# Substitutions in an antibody against MntR

The starting design is an antibody Fv that sits against a mostly helical surface of MntR, a transcriptional regulator from Clostridium sp. HMP27. All structures and binding effects described here are computed predictions, not experimental findings.

Target sequence: MLTEEGKQMGGLLLTRHNIIESFLKLISPKGDVLEQTEKIEHALTPETIKNLNYFLDFLNKNPDIANKYNKYLMDKDM

Starting design: VH: EVQLQESGAELMKPGASVKISCKATGYTDDYYFQEWIKQRPGHSLEWIGEIFVYYDTRYYNEKVKGKVTFTADASSNTAYMQLSSLTSEDSAVYYCARRYKGEYYWGQGTTLTVSS VL: DIELTQSPATLSVTPGDSVSLSCRASQSIDDDLHWYQQKSHESPRLLIKYANELYSGIPSRFSGSGSGTDFTLSINSVETEDFGVYFCQQTEDQPYTFGGGTKLDIK

Predicted starting complex, target first:
């Protein structure tokens, strides 16, 4: 059960920096995620950041798809 | 060179439990998938499930839900599969297969025999 | 569960022949199909990943093709070391099922 304050706190935890960092951790888990996050976080439009957050939310709600992606990544180049 | 070594052959009675290990040598890392594959005599290969050790996430074939448990010890590069409530249907060779850095390594297989 | 049907069950050939092995899926699996070889008393070994990607260290006489439901493993100029059983596996949807295998025998 989430209060209105709980929903706002959840939104604050999903800031621009955190959204980009989470994405980079997903696609480059062993890379220099923090450095790359800082380089690109100001280059993306607010709309792109919003859609990226939707993409991450979709994966969080579909853990089997996220696992398939992680296996695919492992198989291709790691 | 990376190699997987499974624990030795097991002769078990029905109702018992067994824990099969899969140890990697040649590297130290927790960013890998550990998969487990069953092969009964005269049957094809059967995917039992997997654990992605880095995220500590487990996926089981629905057919083995409640019978099989995956664990791992990242510090020793060893993964484990425990089978419980053994029956003759569990008699098979069990392979561990590990995905790591674009490579797919196989253990030598562990023969499990369950007999009365 | 997604079923994989391999054919033929056994294929007898002479070294130097070229062969094709079939794997048919019960529903579309895109290119999430992988080929393995298993020799007597040995573990399986990966040959082809994602329908057509040759695995590291596998001879180029092996190749894979197909997508969707129909997949083929081809071996150009079979060598004596190629005899054994060949399995396909899908990783489109759990459980990640295997086919029944094709045994490649020396004629």

Numbering is sequential along each chain and follows no antibody scheme. Heavy-chain F33 and F52 rest on target N70 and M74, while heavy-chain Y31 spans M74 and the target loop at P29 and K30. Acidic side chains meet the target's lysines: heavy-chain D29 pairs with K30, heavy-chain E35 and E50 with K71, light-chain D32 and E92 with K68, and light-chain E53 with K76.

Each variant is made from the running best and compared with it. Its substitutions carry forward only if it is a better predicted binder.

## Heavy-chain F33Y and R99Y, light-chain Q94L

Heavy-chain F33 lies against target N70, K71 and M74. Heavy-chain R99 forms a salt bridge with target D75 but sits near the positive K71, and light-chain Q94 grazes target N67. What happens with two tyrosines and a leucine in their places?

The variant is a far better predicted binder and becomes the running best. Y33 keeps the ring's packing and adds hydrogen bonds to target N67 and N70. Y99 lies on target K71 and M74 and hydrogen-bonds to D75, while L94 rests on target P63 and D64. Elsewhere, heavy-chain Y104 gains a hydrogen bond to target K71, and heavy-chain E50, Y59 and G102 lose contacts. Added hydrogen bonding, closer packing and relief of charge repulsion may all help, but their shares cannot be separated.

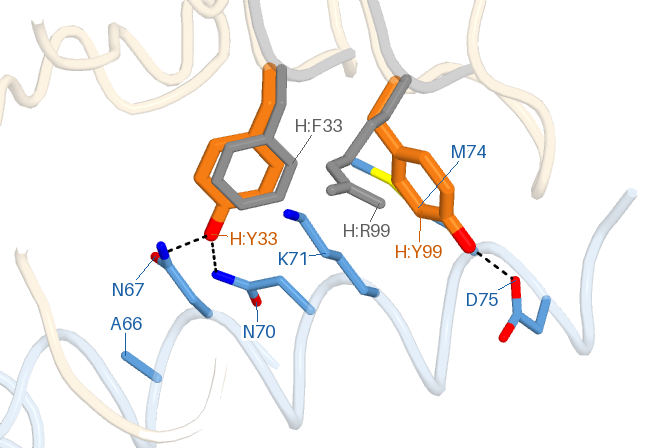
Heavy-chain F33Y and R99Y near target N67, N70, K71, M74 and D75, with the old binder laid onto the new pose, old side chains gray, new ones orange and target residues blue. Throughout, dashed lines are the polar contacts of just the one model drawn; some don't hold up in repeat predictions, and the text doesn't count them.

## Light-chain D32E

Light-chain D32 forms a salt bridge with target K68. How does a longer acid fare?

Predicted binding is about the same, so D32 stays. E32 only brushes the lysine, which suggests that this bridge is dispensable.

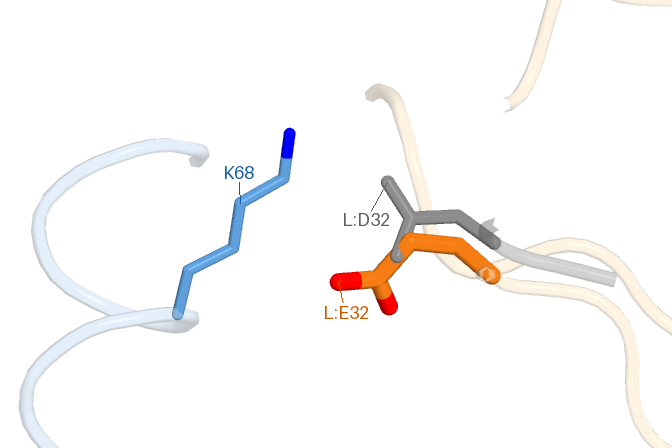
Light-chain D32E beside target K68.

## Heavy-chain Y31P and Y32F, light-chain E92Y

Heavy-chain Y31 covers target P29, K30 and M74, and its neighbor Y32 skims M74. Light-chain E92 holds target K68 through a salt bridge and a backbone hydrogen bond. What follows from proline, phenylalanine and tyrosine, respectively?

The result is a far poorer predicted binder, with no reliable placement on the target. Proline removes a contacting ring and may distort CDR-H1, though the other substitutions could contribute.

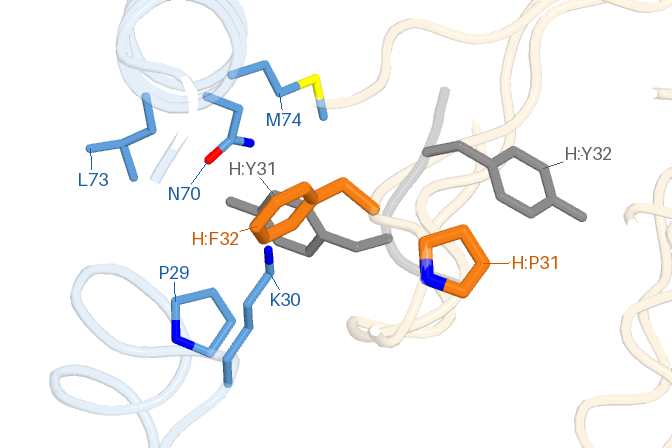
Heavy-chain Y31P and Y32F with target P29, K30 and M74.

## Heavy-chain Y54D, K101Q and Y104E

Heavy-chain Y54 rests on target P29 and hydrogen-bonds to its backbone. Heavy-chain K101 grazes target M74, and heavy-chain Y104 hydrogen-bonds to target K71. What if the tyrosines become acids and the lysine becomes glutamine?

This makes a far poorer predicted binder whose pose is uncertain. Extra negative charge apparently cannot replace what these side chains supply, even against a lysine-rich surface.

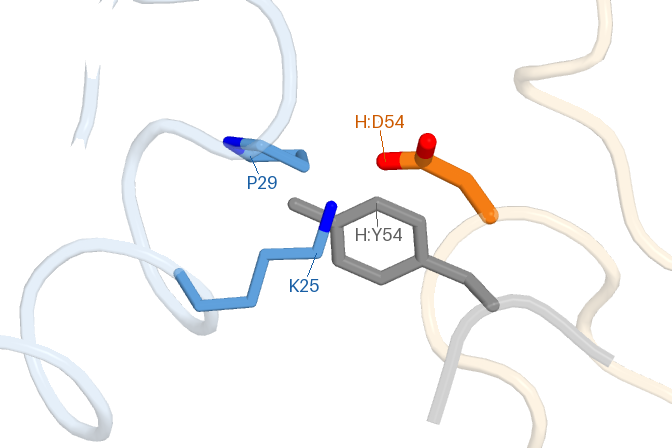
Heavy-chain Y54D with target K25 and P29.

## Heavy-chain Y55L

Heavy-chain Y55 leans on target K25 and hydrogen-bonds to the backbone of K25 and L26. What does a smaller, nonpolar leucine do?

It gives a better predicted binder, and L55 joins the running best. The leucine touches target K25 and L26 only lightly, so the contacts do not explain the gain.

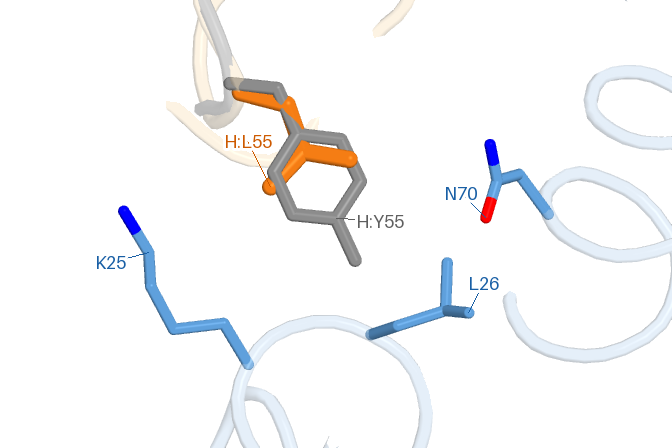
Heavy-chain Y55L near target K25, L26 and N70.

## Heavy-chain Y31L, Y54W and Y59D

Heavy-chain Y31 now lies on target P29 and M74. Heavy-chain Y54 rests on target K25 and P29 and hydrogen-bonds to the K25 backbone, while heavy-chain Y59 meets target P63. How do leucine, tryptophan and aspartate compare?

Together they yield a poorer predicted binder. W54 preserves the old contacts, D59 trades target P63 for a hydrogen bond to N67, and L31 keeps target P29 but loses M74. Heavy-chain E50 regains its bridge to target K71, while light-chain Y96 loses a hydrogen bond to target N67. The lost nonpolar packing may outweigh the polar gains.

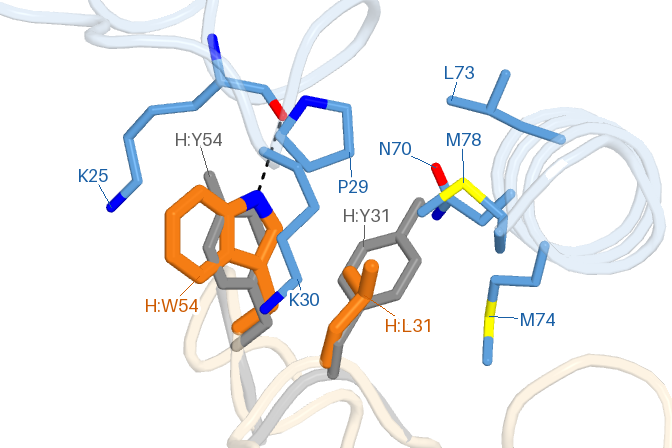
Heavy-chain Y31L and Y54W with target K25, P29 and M74.

## Heavy-chain F52M and Y54E, light-chain L94F

Heavy-chain F52 sits on target N70 and M74, heavy-chain Y54 on target K25 and P29, and light-chain L94 on target P63 and D64. What comes of methionine, glutamate and phenylalanine here?

A far poorer predicted binder results. F94 extends its packing to target N67, but M52 scarcely reaches target M74 and E54 only skims target P29. Heavy-chain Y33 also loses its hydrogen bond to N67. Removing the broad CDR-H2 rings is a plausible cause.

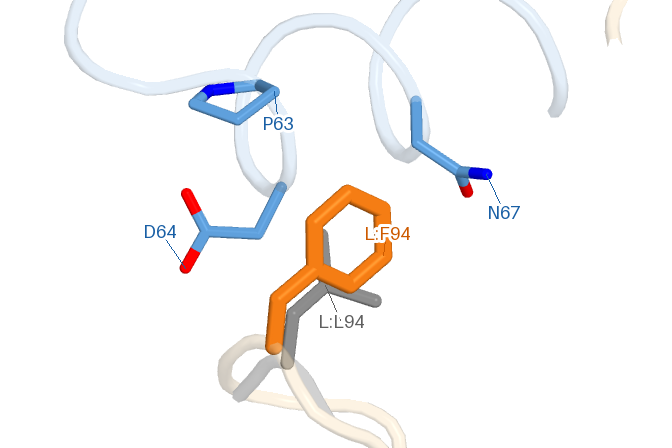
Light-chain L94F beside target P63, D64 and N67.

## Heavy-chain Y31F

Heavy-chain Y31 lies against target P29 and M74. Does removing just its hydroxyl matter?

It does: the variant is a far poorer predicted binder, and no dependable pose emerges. Y31 shows no hydrogen bond to the target in the running best, so its contacts leave this large effect unexplained.

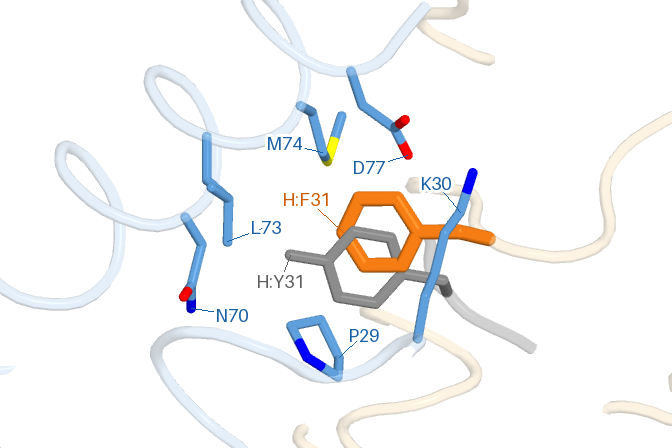
Heavy-chain Y31F near target P29, K30 and M74.

## Heavy-chain Y33P

Heavy-chain Y33 hydrogen-bonds to target N67 and N70 and nestles against them, K71 and M74. How does proline fare there?

Proline produces a far poorer predicted binder that cannot be placed with confidence. It has neither the reach nor the hydroxyl of tyrosine, and it may also strain the backbone.

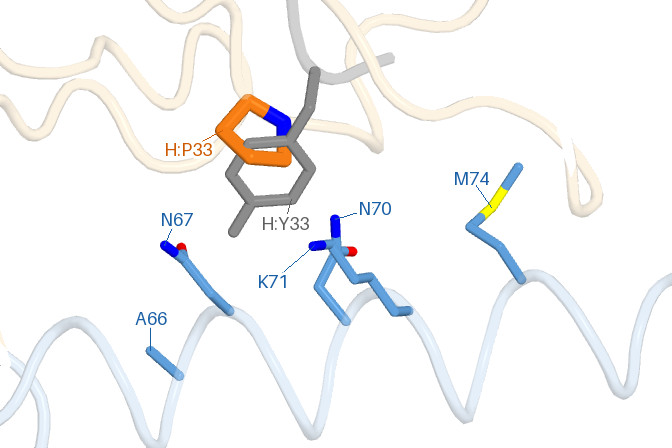
Heavy-chain Y33P with target N67, N70, K71 and M74.

## Light-chain E92F

Light-chain E92 engages target K68 with both its charge and its backbone. What happens when phenylalanine takes over?

The variant is neither a better nor a poorer predicted binder, and E92 stays. F92 loses the salt bridge but keeps the backbone hydrogen bond. A new backbone bond from light-chain T91 to target K68 and a bridge from heavy-chain E50 to target K71 may compensate, although heavy-chain Y33 loses its bond to target N67.

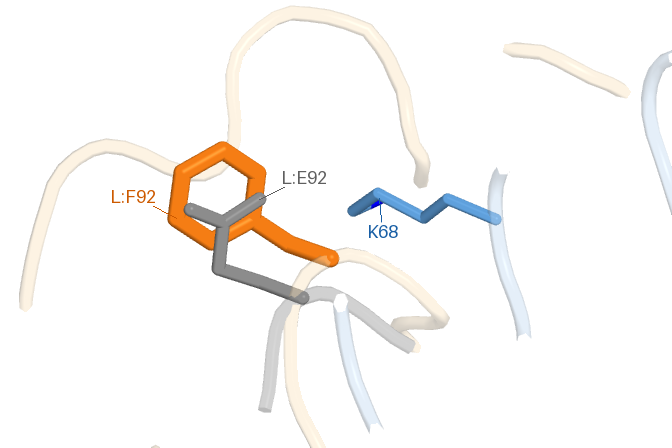
Light-chain E92F beside target K68.

## Heavy-chain L55Y, Y59W and Y99H

Heavy-chain L55 brushes target K25 and L26, heavy-chain Y59 rests on target P63, and heavy-chain Y99 covers target K71 and M74. What is the effect of tyrosine, tryptophan and histidine, respectively?

The combination is a far poorer predicted binder. Y55 makes only glancing contacts, W59 shifts to target N67, and H99 keeps target M74 and hydrogen-bonds to D75 but leaves K71. Heavy-chain E50, G102 and Y104 gain polar contacts, yet the target's N70 loses its hydrogen bond to heavy-chain Y33, K71 its bridge to heavy-chain E35, and M74 its packing with heavy-chain F52. This disturbed center probably adds to the cost of undoing Y55L.

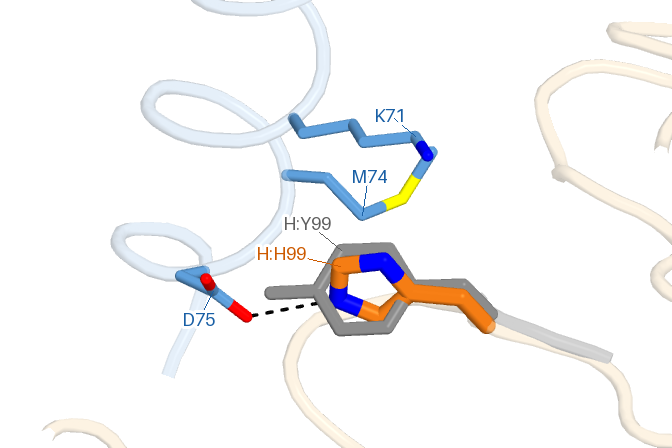
Heavy-chain Y99H near target K71, M74 and D75, with the old binder laid onto the new pose.

## Heavy-chain Y31F, L55I and G102V

Heavy-chain Y31 sits on target P29 and M74. Heavy-chain L55 grazes target K25 and L26, and heavy-chain G102 skims target M74 and D75. How do phenylalanine, isoleucine and valine fare together?

They give a far poorer predicted binder with no trustworthy pose. Y31F does this alone and could account for the result, leaving the effects of the branched side chains unknown.

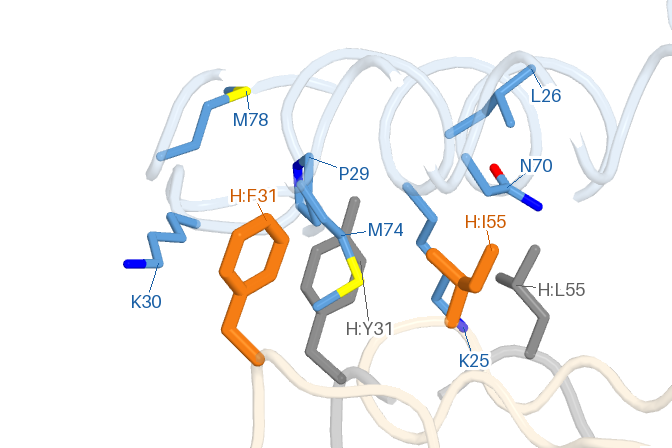
Heavy-chain Y31F and L55I with target K25, L26, P29 and M74.

## Heavy-chain Y33D

Heavy-chain Y33 touches target K71 as well as N67, N70 and M74. What does an acid do so near that lysine?

The variant is a far poorer predicted binder. D33 forms a salt bridge with target K71 but gives up the other contacts. A charge pair seems a weak exchange for a ring that spans neighboring turns of the helix.

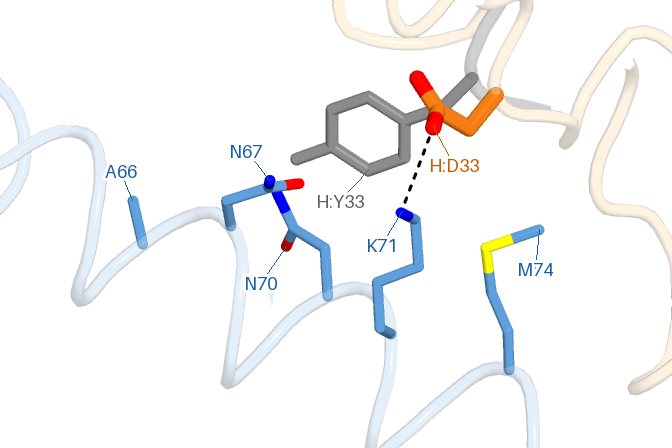
Heavy-chain Y33D near target N67, N70, K71 and M74.

## Heavy-chain E35L

Heavy-chain E35 forms a salt bridge with target K71. What changes with an uncharged leucine?

Leucine makes a poorer predicted binder. L35 has no lasting target contact, and the links from heavy-chain Y104 to target K71 and heavy-chain D29 to target K30 disappear. Heavy-chain E50 picks up K71 and heavy-chain Y59 meets target N67, but the lysine appears better served with E35 present.

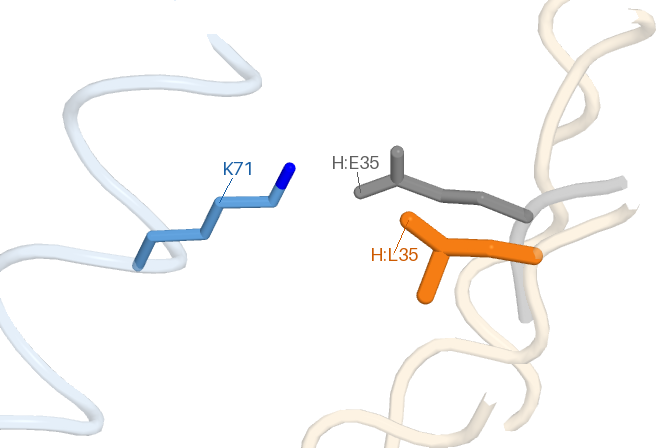
Heavy-chain E35L beside target K71.

## Heavy-chain Y31T

The ring of heavy-chain Y31 spans target P29 and M74. How does a small, polar threonine compare?

The outcome is a poorer predicted binder. T31 hydrogen-bonds to target K30 but loses the packing. That loss may contribute, though it cannot explain why phenylalanine fares worse still.

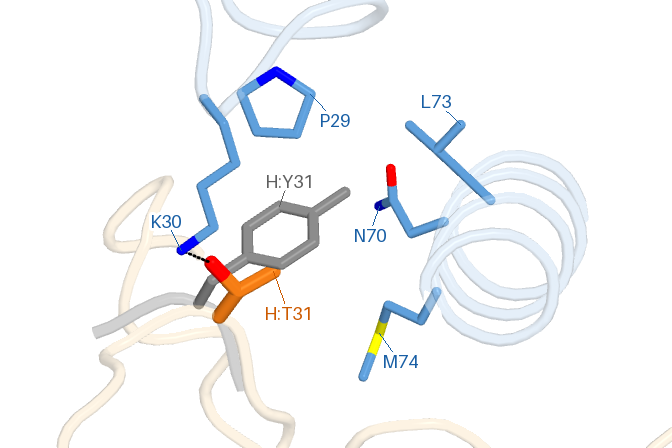
Heavy-chain Y31T with target P29, K30 and M74.

## Heavy-chain Y33Q

Heavy-chain Y33 hydrogen-bonds to target N67 and N70 while lying on K71 and M74. What happens with glutamine, which can also form hydrogen bonds?

This variant is a far poorer predicted binder. Q33 merely brushes target N67, K71 and M74, and heavy-chain E35 loses its bridge to K71. A flexible amide probably cannot reproduce a rigid ring that both packs and positions a hydroxyl.

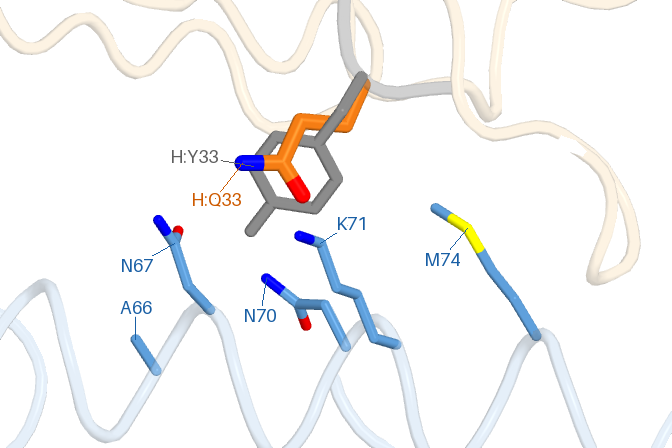
Heavy-chain Y33Q with target N67, N70, K71 and M74.

## Light-chain E92D

Light-chain E92 makes a salt bridge and a backbone hydrogen bond with target K68. Does shortening the acid matter?

The variant is a comparable predicted binder, so the running best is unchanged. D92 keeps both interactions, suggesting that side-chain length matters little here.

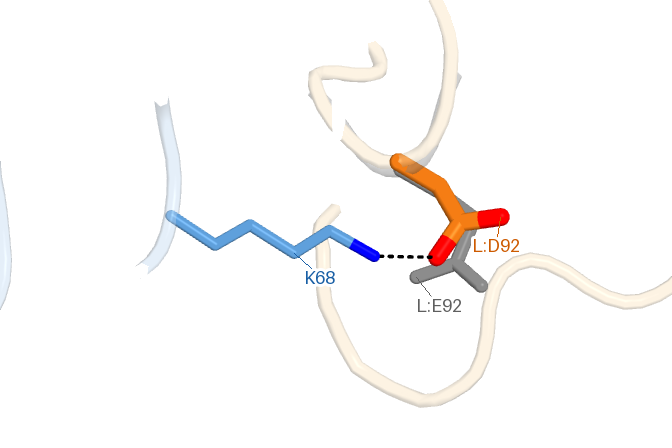
Light-chain E92D beside target K68.

## Light-chain D93F

Light-chain D93 lies close to target D64, which is also negative. What does a neutral phenylalanine do?

Predicted binding hardly changes, and D93 stays. F93 removes the like-charge pairing but only grazes target D64, so the repulsion may be mild to begin with.

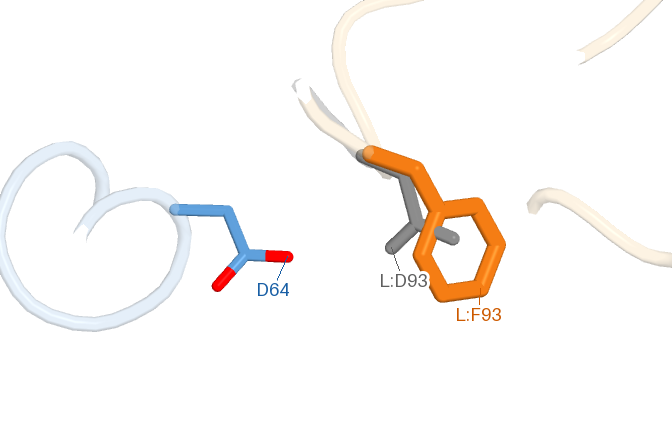
Light-chain D93F beside target D64.

## The final design and what this target favors

The overall best carries heavy-chain F33Y, Y55L and R99Y with light-chain Q94L. It is a far better predicted binder than the start, and its interface is modelled with moderate confidence.

Final design: VH: EVQLQESGAELMKPGASVKISCKATGYTDDYYYQEWIKQRPGHSLEWIGEIFVYLDTRYYNEKVKGKVTFTADASSNTAYMQLSSLTSEDSAVYYCARYYKGEYYWGQGTTLTVSS VL: DIELTQSPATLSVTPGDSVSLSCRASQSIDDDLHWYQQKSHESPRLLIKYANELYSGIPSRFSGSGSGTDFTLSINSVETEDFGVYFCQQTEDLPYTFGGGTKLDIK

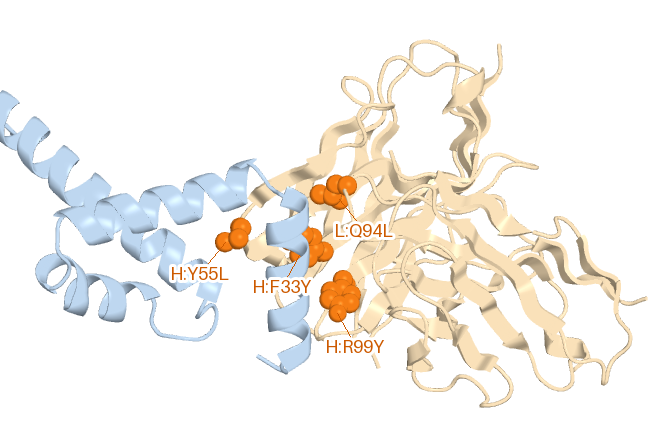
The final complex, with the target pale blue, the binder pale orange and side chains that differ from the start as orange spheres.

The predictions favor aromatic packing along the target helix at N67, N70, K71 and M74. Tyrosine at heavy-chain 33 combines that packing with hydrogen bonds, and proline, aspartate and glutamine all fall far short. Heavy-chain 31 also favors tyrosine, against target P29 and M74, and even phenylalanine is no substitute. Heavy-chain 35 favors an acid facing target K71, and heavy-chain 55 prefers leucine to tyrosine.

Heavy-chain F52, Y54, Y59 and Y99 and light-chain L94 supply further packing, and heavy-chain Y104 a hydrogen bond, though the evidence for them comes only from combined substitutions. Light-chain 32, 92 and 93 tolerate the single substitutions tried without gaining from them. Overall, the predictions favor keeping the heavy-chain contact rings, avoiding proline at heavy-chain 31 and 33, and not trading rings for acids simply because the target is rich in lysine.